Reading a lysine-rich binding site, one replacement at a time

A tryptophan followed by two lysines, at the start of a helix, gives this site its character. It belongs to a protein annotated as a nucleotidyltransferase, and the sequence used here may be only one domain of it. The binder is a minibinder of 81 residues. All structures and outcomes here are computed, not measured, so experiments could disagree with them.

Target sequence: MLYMKAKKDPKIFLEHILESINEIEKNILGMSEVEFSQIIMVQDAVARRLEIIGEAVRNIPESFRKKYPKVPWKKIAGLRDVLIHEYFGVDMELVWKIANKDIPKLKNQVANILEEFEK
Starting binder: MAITEEERRARVDELLARVRASPTEANLRELAAFVERYADDDDIREYIHVLIAQAEAGNETARQLLRDFLANMEQGDPYPQ

Predicted starting complex, target first:
Amino acid sequence: MLYMKAKKDPKIFLEHILESINEIEKNILGMSEVEFSQIIMVQDAVARRLEIIGEAVRNIPESFRKKYPKVPWKKIAGLRDVLIHEYFGVDMELVWKIANKDIPKLKNQVANILEEFEK
Amino acid sequence: MAITEEERRARVDELLARVRASPTEANLRELAAFVERYADDDDIREYIHVLIAQAEAGNETARQLLRDFLANMEQGDPYPQ
Repeated sequence: MLYMKAKKDPKIFLEHILESINEIEKNILGMSEVEFSQIIMVQDAVARRLEIIGEAVRNIPESFRKKYPKVPWKKIAGLRDVLIHEYFGVDMELVWKIANKDIPKLKNQVANILEEFEK
Repeated sequence: MAITEEERRARVDELLARVRASPTEANLRELAAFVERYADDDDIREYIHVLIAQAEAGNETARQLLRDFLANMEQGDPYPQ
């Protein structure tokens, strides 16, 4: 059997995270929390991008993540599992808070990490 | 005091089993505290699935713990060292 623990390149997944963040920003641009709570299509689009971000974080090796302990890697990775059970476990107030407050901070953190790859 | 990977795995498995057998507030909060400090990604996935199952069954402690998980992203990773 082929060894399936091949090295995962953190840069690729960090770039995918940043792409998904940019899509979240586009979806909520100029929107209030009240408007977000009324537009199911935007809610679904944002939730889907947060799921993608969570999955991408799971693909970044723990040895790499330990170098940036201020990033809430494990909480972001678990976000996917919470969001796929939206029926009982998802509060759109919390999804808004994540998208509007936490994602901009993550964007800056990821951008800084990616900048280090250029050195 | 540091714990080994085997001790961590054994403890999280024990706490998960306790909650599955008896989802009391005390058992849920003990599991949550351990997960916050020591869990890896796979432990957290299993924790979330247990919380969701309990919340769907009407367990208000599990519902609150699930909400707390989403709300508390400012602290960084639970295992920085």

The tryptophan is W73, and its neighbors are K74 and K75. Before them runs a short loop, P69 to P72. Beyond them the target offers a greasy patch (L79, V82, F88, L94, I98) ringed by charged residues such as R58, R65, D81 and D91. The starting binder covers this surface with its helices 3 and 4 and the loop after helix 4. Each mutant below is compared with the reference, meaning the best design so far.

The first mutant combines I48K and D77E. In the binder's helix 3, I48 packs against the target's G78, D81 and V82. In the loop after helix 4, the side chain of D77 hydrogen-bonds to the backbone of W73 and K74, and its backbone pairs with that of P69. Predicted affinity decreases sharply, and the reference stays as it was. The model gives no trustworthy placement for this mutant, so its contacts can't be read. One likely problem is the charged lysine at 48, where a greasy side chain had been packed, but the pair doesn't show which replacement matters more.

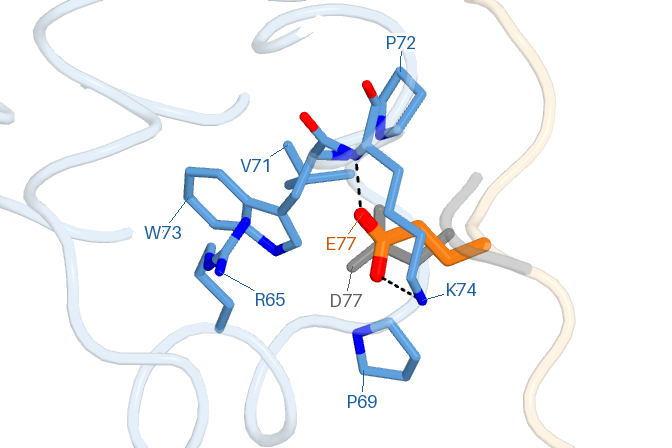
Close-up of D77E in the binder, with the old side chain in gray, the new one in orange and target residues including P69, W73 and K74 in blue. Dashes in these pictures mark polar contacts in a single prediction; the text counts only contacts that most of the models share.

Next comes D41S alone. D41, in helix 3, forms a salt bridge with the target's R65. With serine there, predicted affinity decreases, and D41 is kept. S41 only grazes R58 and R65. Elsewhere, I48 no longer packs on G78, and the contacts of N72 with K75 and of Y79 with K74 disappear, while E36 gains a bond to K74 and M73 reaches I98. The likely reason is charge: a neutral serine can't replace the attraction between aspartate and arginine.

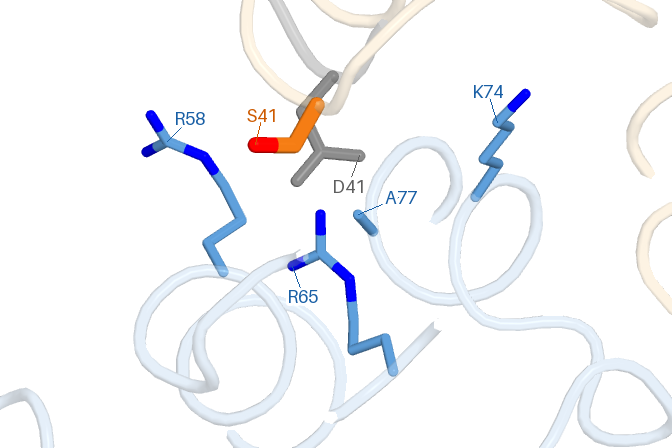
Close-up of D41S in the binder, near the target's R58, R65, K74 and A77.

The next mutant pairs R45S with I48L, both in helix 3. R45 forms a salt bridge with the target's D81 but also lies near R58, which carries the same positive charge. I48 packs on G78, D81 and V82. This time predicted affinity increases, and both replacements join the reference. S45 hydrogen-bonds to D81, L48 keeps all three of the isoleucine's contacts, and the neighboring H49 gains a hydrogen bond to D81. Relief from the like charge of R58 may explain the gain, though the two replacements were never tested apart.

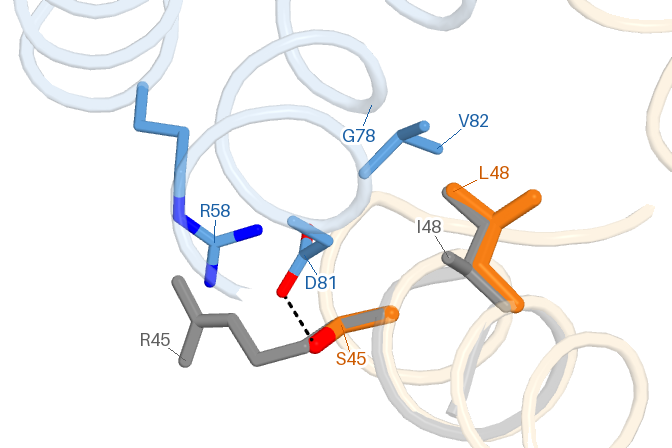
Close-up of R45S and I48L in the binder, near the target's R58, G78, D81 and V82.

F69M and E74K come together. F69, in helix 4, packs on the target's K75 and G78. E74, in the loop that follows, bonds through its backbone to K105 and sits near the like-charged D102. Predicted affinity decreases sharply, so neither replacement is kept. M69 makes only marginal contact with K75 and G78, and the binder's new lysine at 74 holds on to nothing. A flexible methionine probably can't stand in for the broad aromatic ring, but the share owed to E74K is unknown.

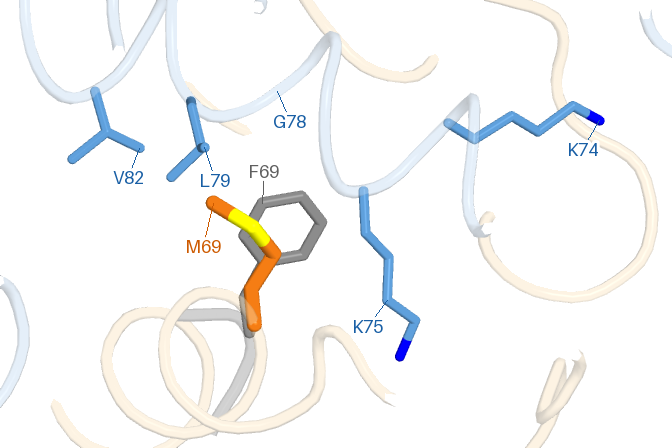
Close-up of F69M in the binder, near the target's K74, K75, G78, L79 and V82.

A39G and Q54Y are tried as a pair. A39 sits in the loop before helix 3, where its backbone hydrogen-bonds to the target's K74. Q54, in helix 3, has no lasting contact with the target. For this mutant predicted affinity increases, and both replacements are carried forward. Yet G39 makes the same backbone bond, and Y54 touches the target no more than the glutamine did. The contacts don't explain the gain, nor do they say which replacement brings it.

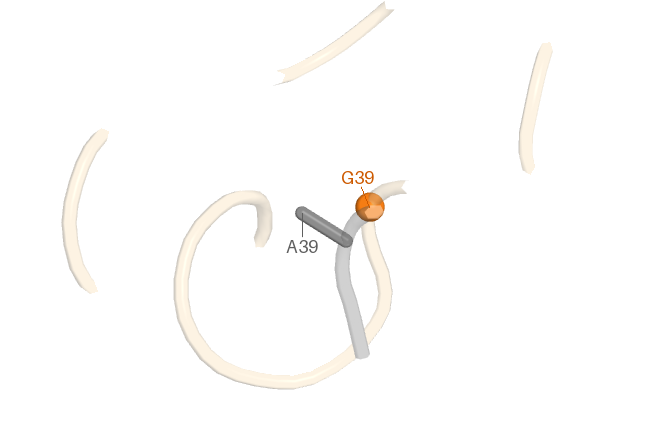
Close-up of A39G in the binder, with no target residue close enough to be drawn.

E56P is combined with L70G. E56, late in helix 3, has no steady contact with the target in the current reference, while L70, in helix 4, packs on V82 and L94. The mutant's predicted affinity decreases, and the reference is unchanged. P56 packs on Y87 and F88, and A55, F69 and M73 each pick up a greasy contact, but G70 merely brushes L94 and I98, and F69 loses its backbone bond to K75. The likeliest cost is the missing side chain at 70, which leaves the greasy patch less filled.

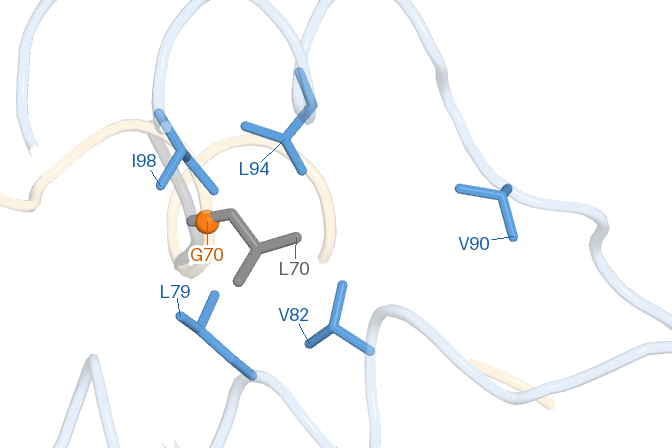
Close-up of L70G in the binder, near the target's L79, V82, V90, L94 and I98.

Q64E, in helix 4, replaces a residue that doesn't touch the target. Predicted affinity stays level, and Q64 remains. E64 makes no contact either, and the only listed change is that H49 stops packing on D81. A new charge this far from the target probably has little to act on.

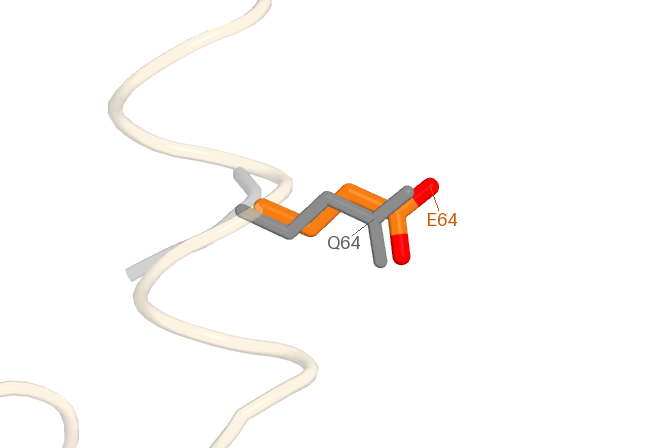
Close-up of Q64E in the binder, with no target residue close enough to be drawn.

R37K is a swap within helix 2, where R37 comes only marginally near the target's K74. Here predicted affinity is essentially unchanged, and the arginine stays. K37 sits in the same loose relation to K74, while H49 no longer packs on D81 and E74 moves away from D102. Both side chains are long and positively charged, which probably explains the similar result.

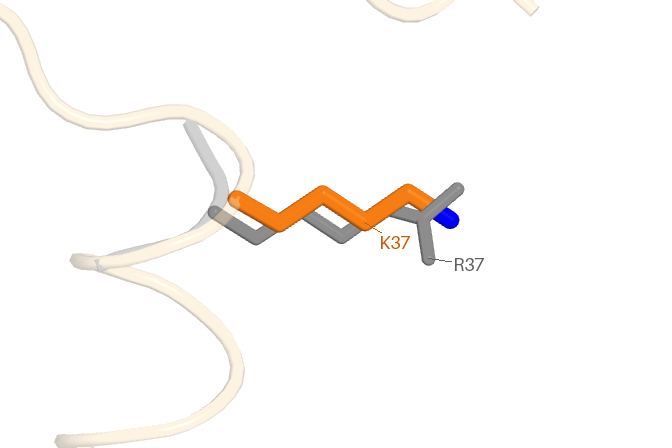
Close-up of R37K in the binder, with no target residue close enough to be drawn.

E56Q returns to helix 3, at the position that has no steady partner in the reference. Its predicted affinity shows no real change, so the glutamate is kept. Q56 gets only slightly involved with F88. Such a fleeting contact probably leaves the change of charge with little effect.

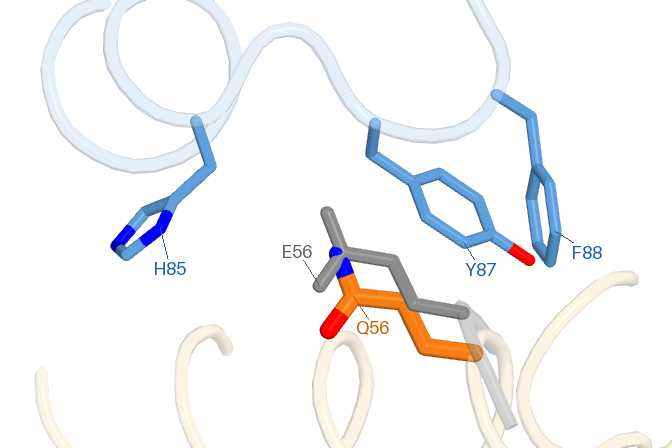
Close-up of E56Q in the binder, near the target's H85, Y87 and F88.

Y38E puts a negative charge at the end of helix 2, where Y38 makes slight contact with the target's K74. Predicted affinity neither rises nor falls appreciably, and the tyrosine remains. E38 is no closer to K74 than the tyrosine was. Opposite charges attract, but here the contact is probably too loose to matter.

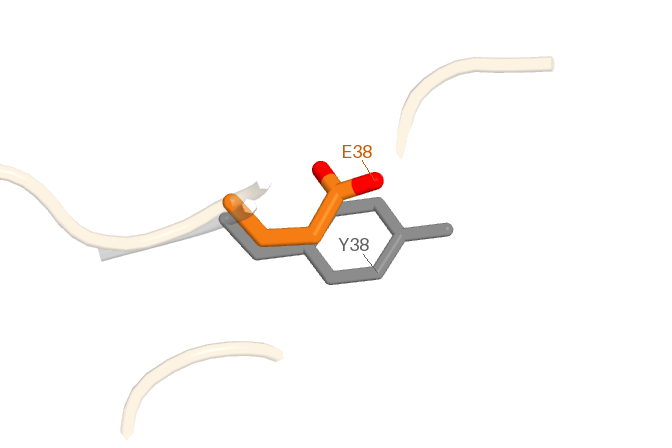
Close-up of Y38E in the binder, with no target residue close enough to be drawn.

R37A and E56A are made together, replacing a residue at the margin of K74 and one with no steady contact. Predicted affinity decreases sharply, and both original residues stay. The model offers no reliable placement for the mutant. The contacts don't explain so large a drop, and since the two alanines were tested only as a pair, neither can be singled out.

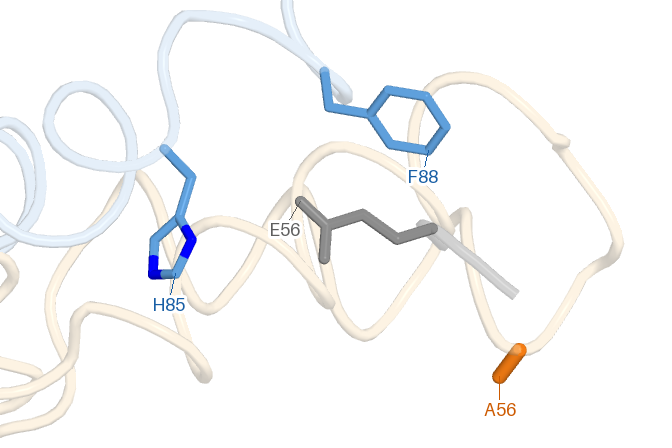
Close-up of E56A in the binder, laid onto the earlier design's pose, near the target's H85 and F88.

L66Q and F69L are both in helix 4. L66 is only loosely in contact with V82, while F69 packs on K75 and G78 and bonds to K75 through its backbone. The result is a sharp decrease in predicted affinity, and the reference stands. Q66 just skims V82 and E86. L69 still packs on K75, but its contact with G78 and its backbone bond are gone. Leucine lacks the aromatic ring of phenylalanine, a plausible reason for the drop, although L66Q may contribute.

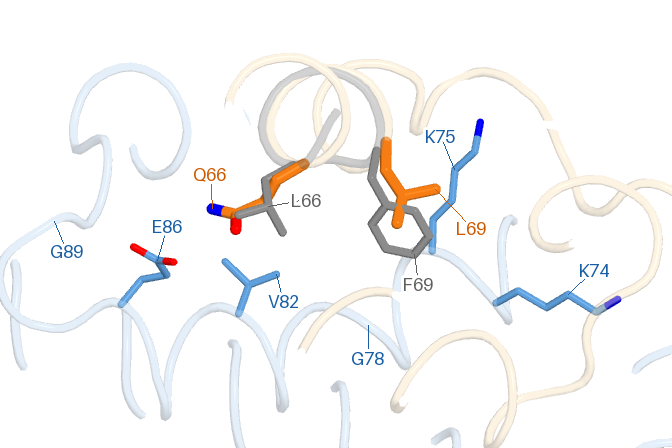
Close-up of L66Q and F69L in the binder, near the target's K74, K75, G78, V82, E86 and G89.

L70F acts alone in helix 4, where L70 packs on the target's V82 and L94. Predicted affinity increases, and F70 enters the reference. The new ring packs on G78, L79, V82 and F88. In exchange, L48 gives up V82 and F69 gives up G78. The larger aromatic side chain probably covers more of the greasy patch.

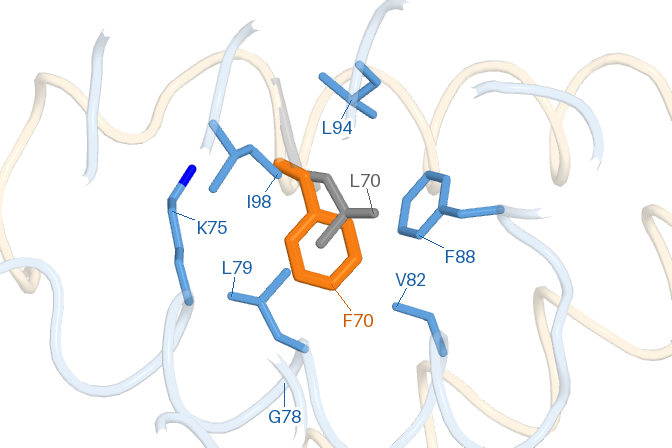
Close-up of L70F in the binder, near target residues including G78, L79, V82, F88 and L94.

A55F is joined by D77Q. A55, in helix 3, packs on the target's Y87. D77 packs on P72, W73 and K74, its side chain bonds to the backbone of W73 and K74, and its backbone pairs with P69. With both replaced, predicted affinity decreases, and neither is kept. F55 packs on G89 and V90 instead, and Q77 has just a faint contact with P69. L48 regains V82 and E74 packs on K105, but Y79 lets go of K66 and P69. Glutamine is longer than aspartate and may not fit the same spot, though A55F could share the blame.

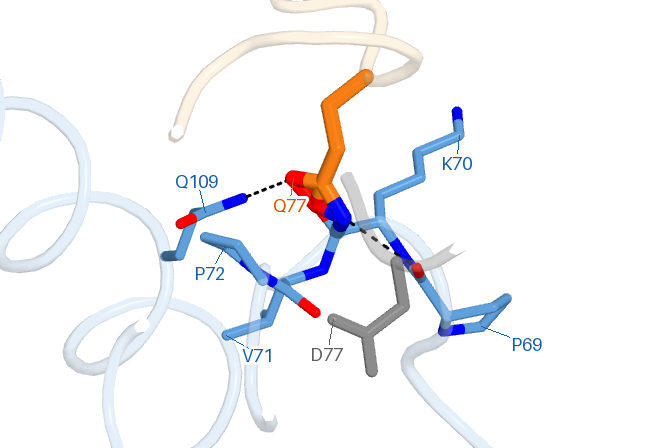
Close-up of D77Q, with the old binder laid onto the new pose, near the target's P69, K70, V71, P72 and Q109.

R63F and L66H are neighbors in helix 4. R63 has a weak contact with the target's Y87, and L66 packs on that same tyrosine. Predicted affinity decreases for the pair, leaving the reference in place. F63 packs on I84 and F88, while the H66 side chain bonds to the backbone of D81 and packs on V82 and I84. F70 also gains contacts with K97 and I98, but I52 trades V82 and H85 for I84, and A55 loses Y87. With so many contacts gained, the list doesn't explain the drop.

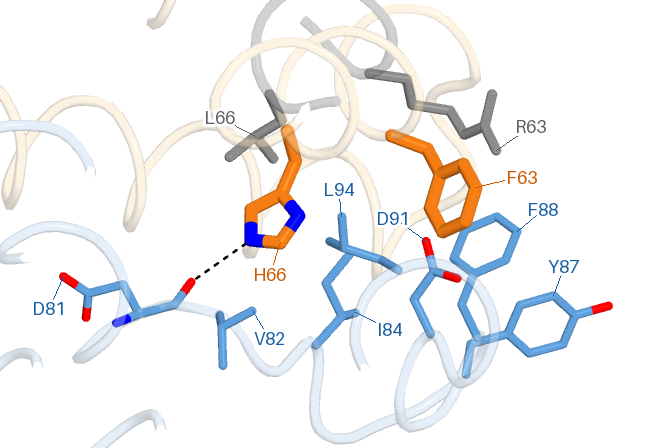
Close-up of R63F and L66H in the binder, near target residues including D81, V82, I84, Y87 and F88.

E74D shortens an acidic side chain in the loop after helix 4, where E74 lies close to the like-charged D102. Predicted affinity holds steady, and the glutamate stays. D74 has a slight contact with K105, while M73 stops packing on L79. The negative charge is the same in both, which probably accounts for the small effect.

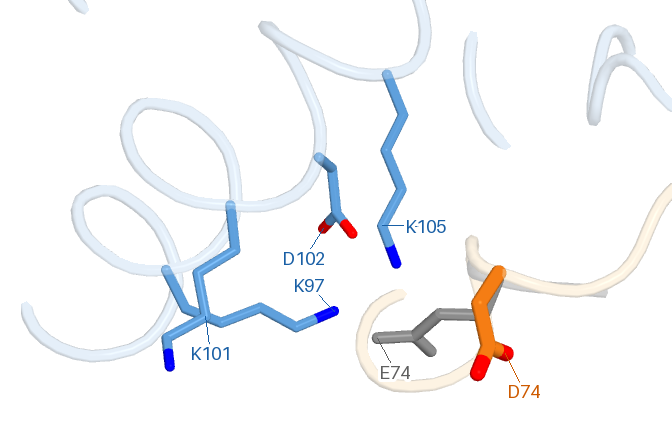
Close-up of E74D in the binder, near the target's K97, K101, D102 and K105.

The best design overall is the reference set by L70F. It carries A39G, R45S, I48L, Q54Y and L70F, and its predicted affinity is far higher than that of the starting binder.

Final binder: MAITEEERRARVDELLARVRASPTEANLRELAAFVERYGDDDDISEYLHVLIAYAEAGNETARQLLRDFFANMEQGDPYPQ

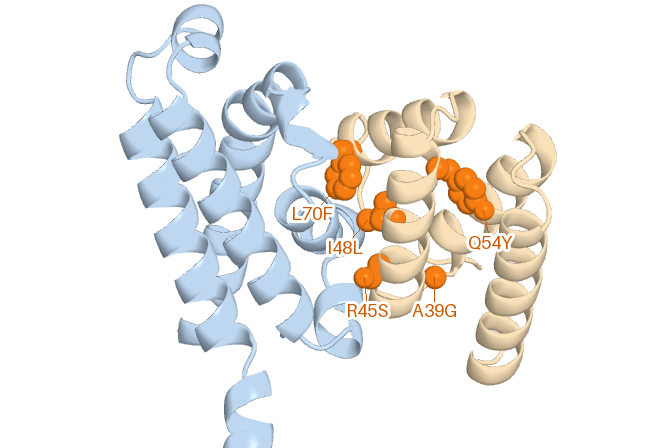
The whole final complex, with the target in pale blue, the binder in pale orange and the side chains that differ from the start as orange spheres.

What does this target want from a binder? The predictions favor a large greasy side chain at 70, facing V82 and its neighbors: phenylalanine does better than leucine, and the mutant with glycine does worse. At 69 they favor phenylalanine over K75, since methionine and leucine both come with sharp drops, though each was tested alongside another replacement. At 48 a greasy residue suits G78 and D81, and lysine looks like one to avoid, again with the doubt of a paired test.

Charge matters at the rim. Aspartate at 41 answers R65, and serine in its place costs predicted affinity. At 45, a small polar serine beside D81 appears preferable to an arginine near R58, although it arrived with I48L. At 77, aspartate holds the backbone of W73 and K74, and both mutants with a longer side chain there fare worse, each with a second replacement present. Leucine at 66 is also best left alone, on similarly mixed evidence.

Other positions are more forgiving. Q64E, Y38E, R37K, E56Q and E74D each leave predicted affinity about where it was. That tolerance has limits: alanine at both 37 and 56 is predicted to be very costly, for reasons the contacts don't show.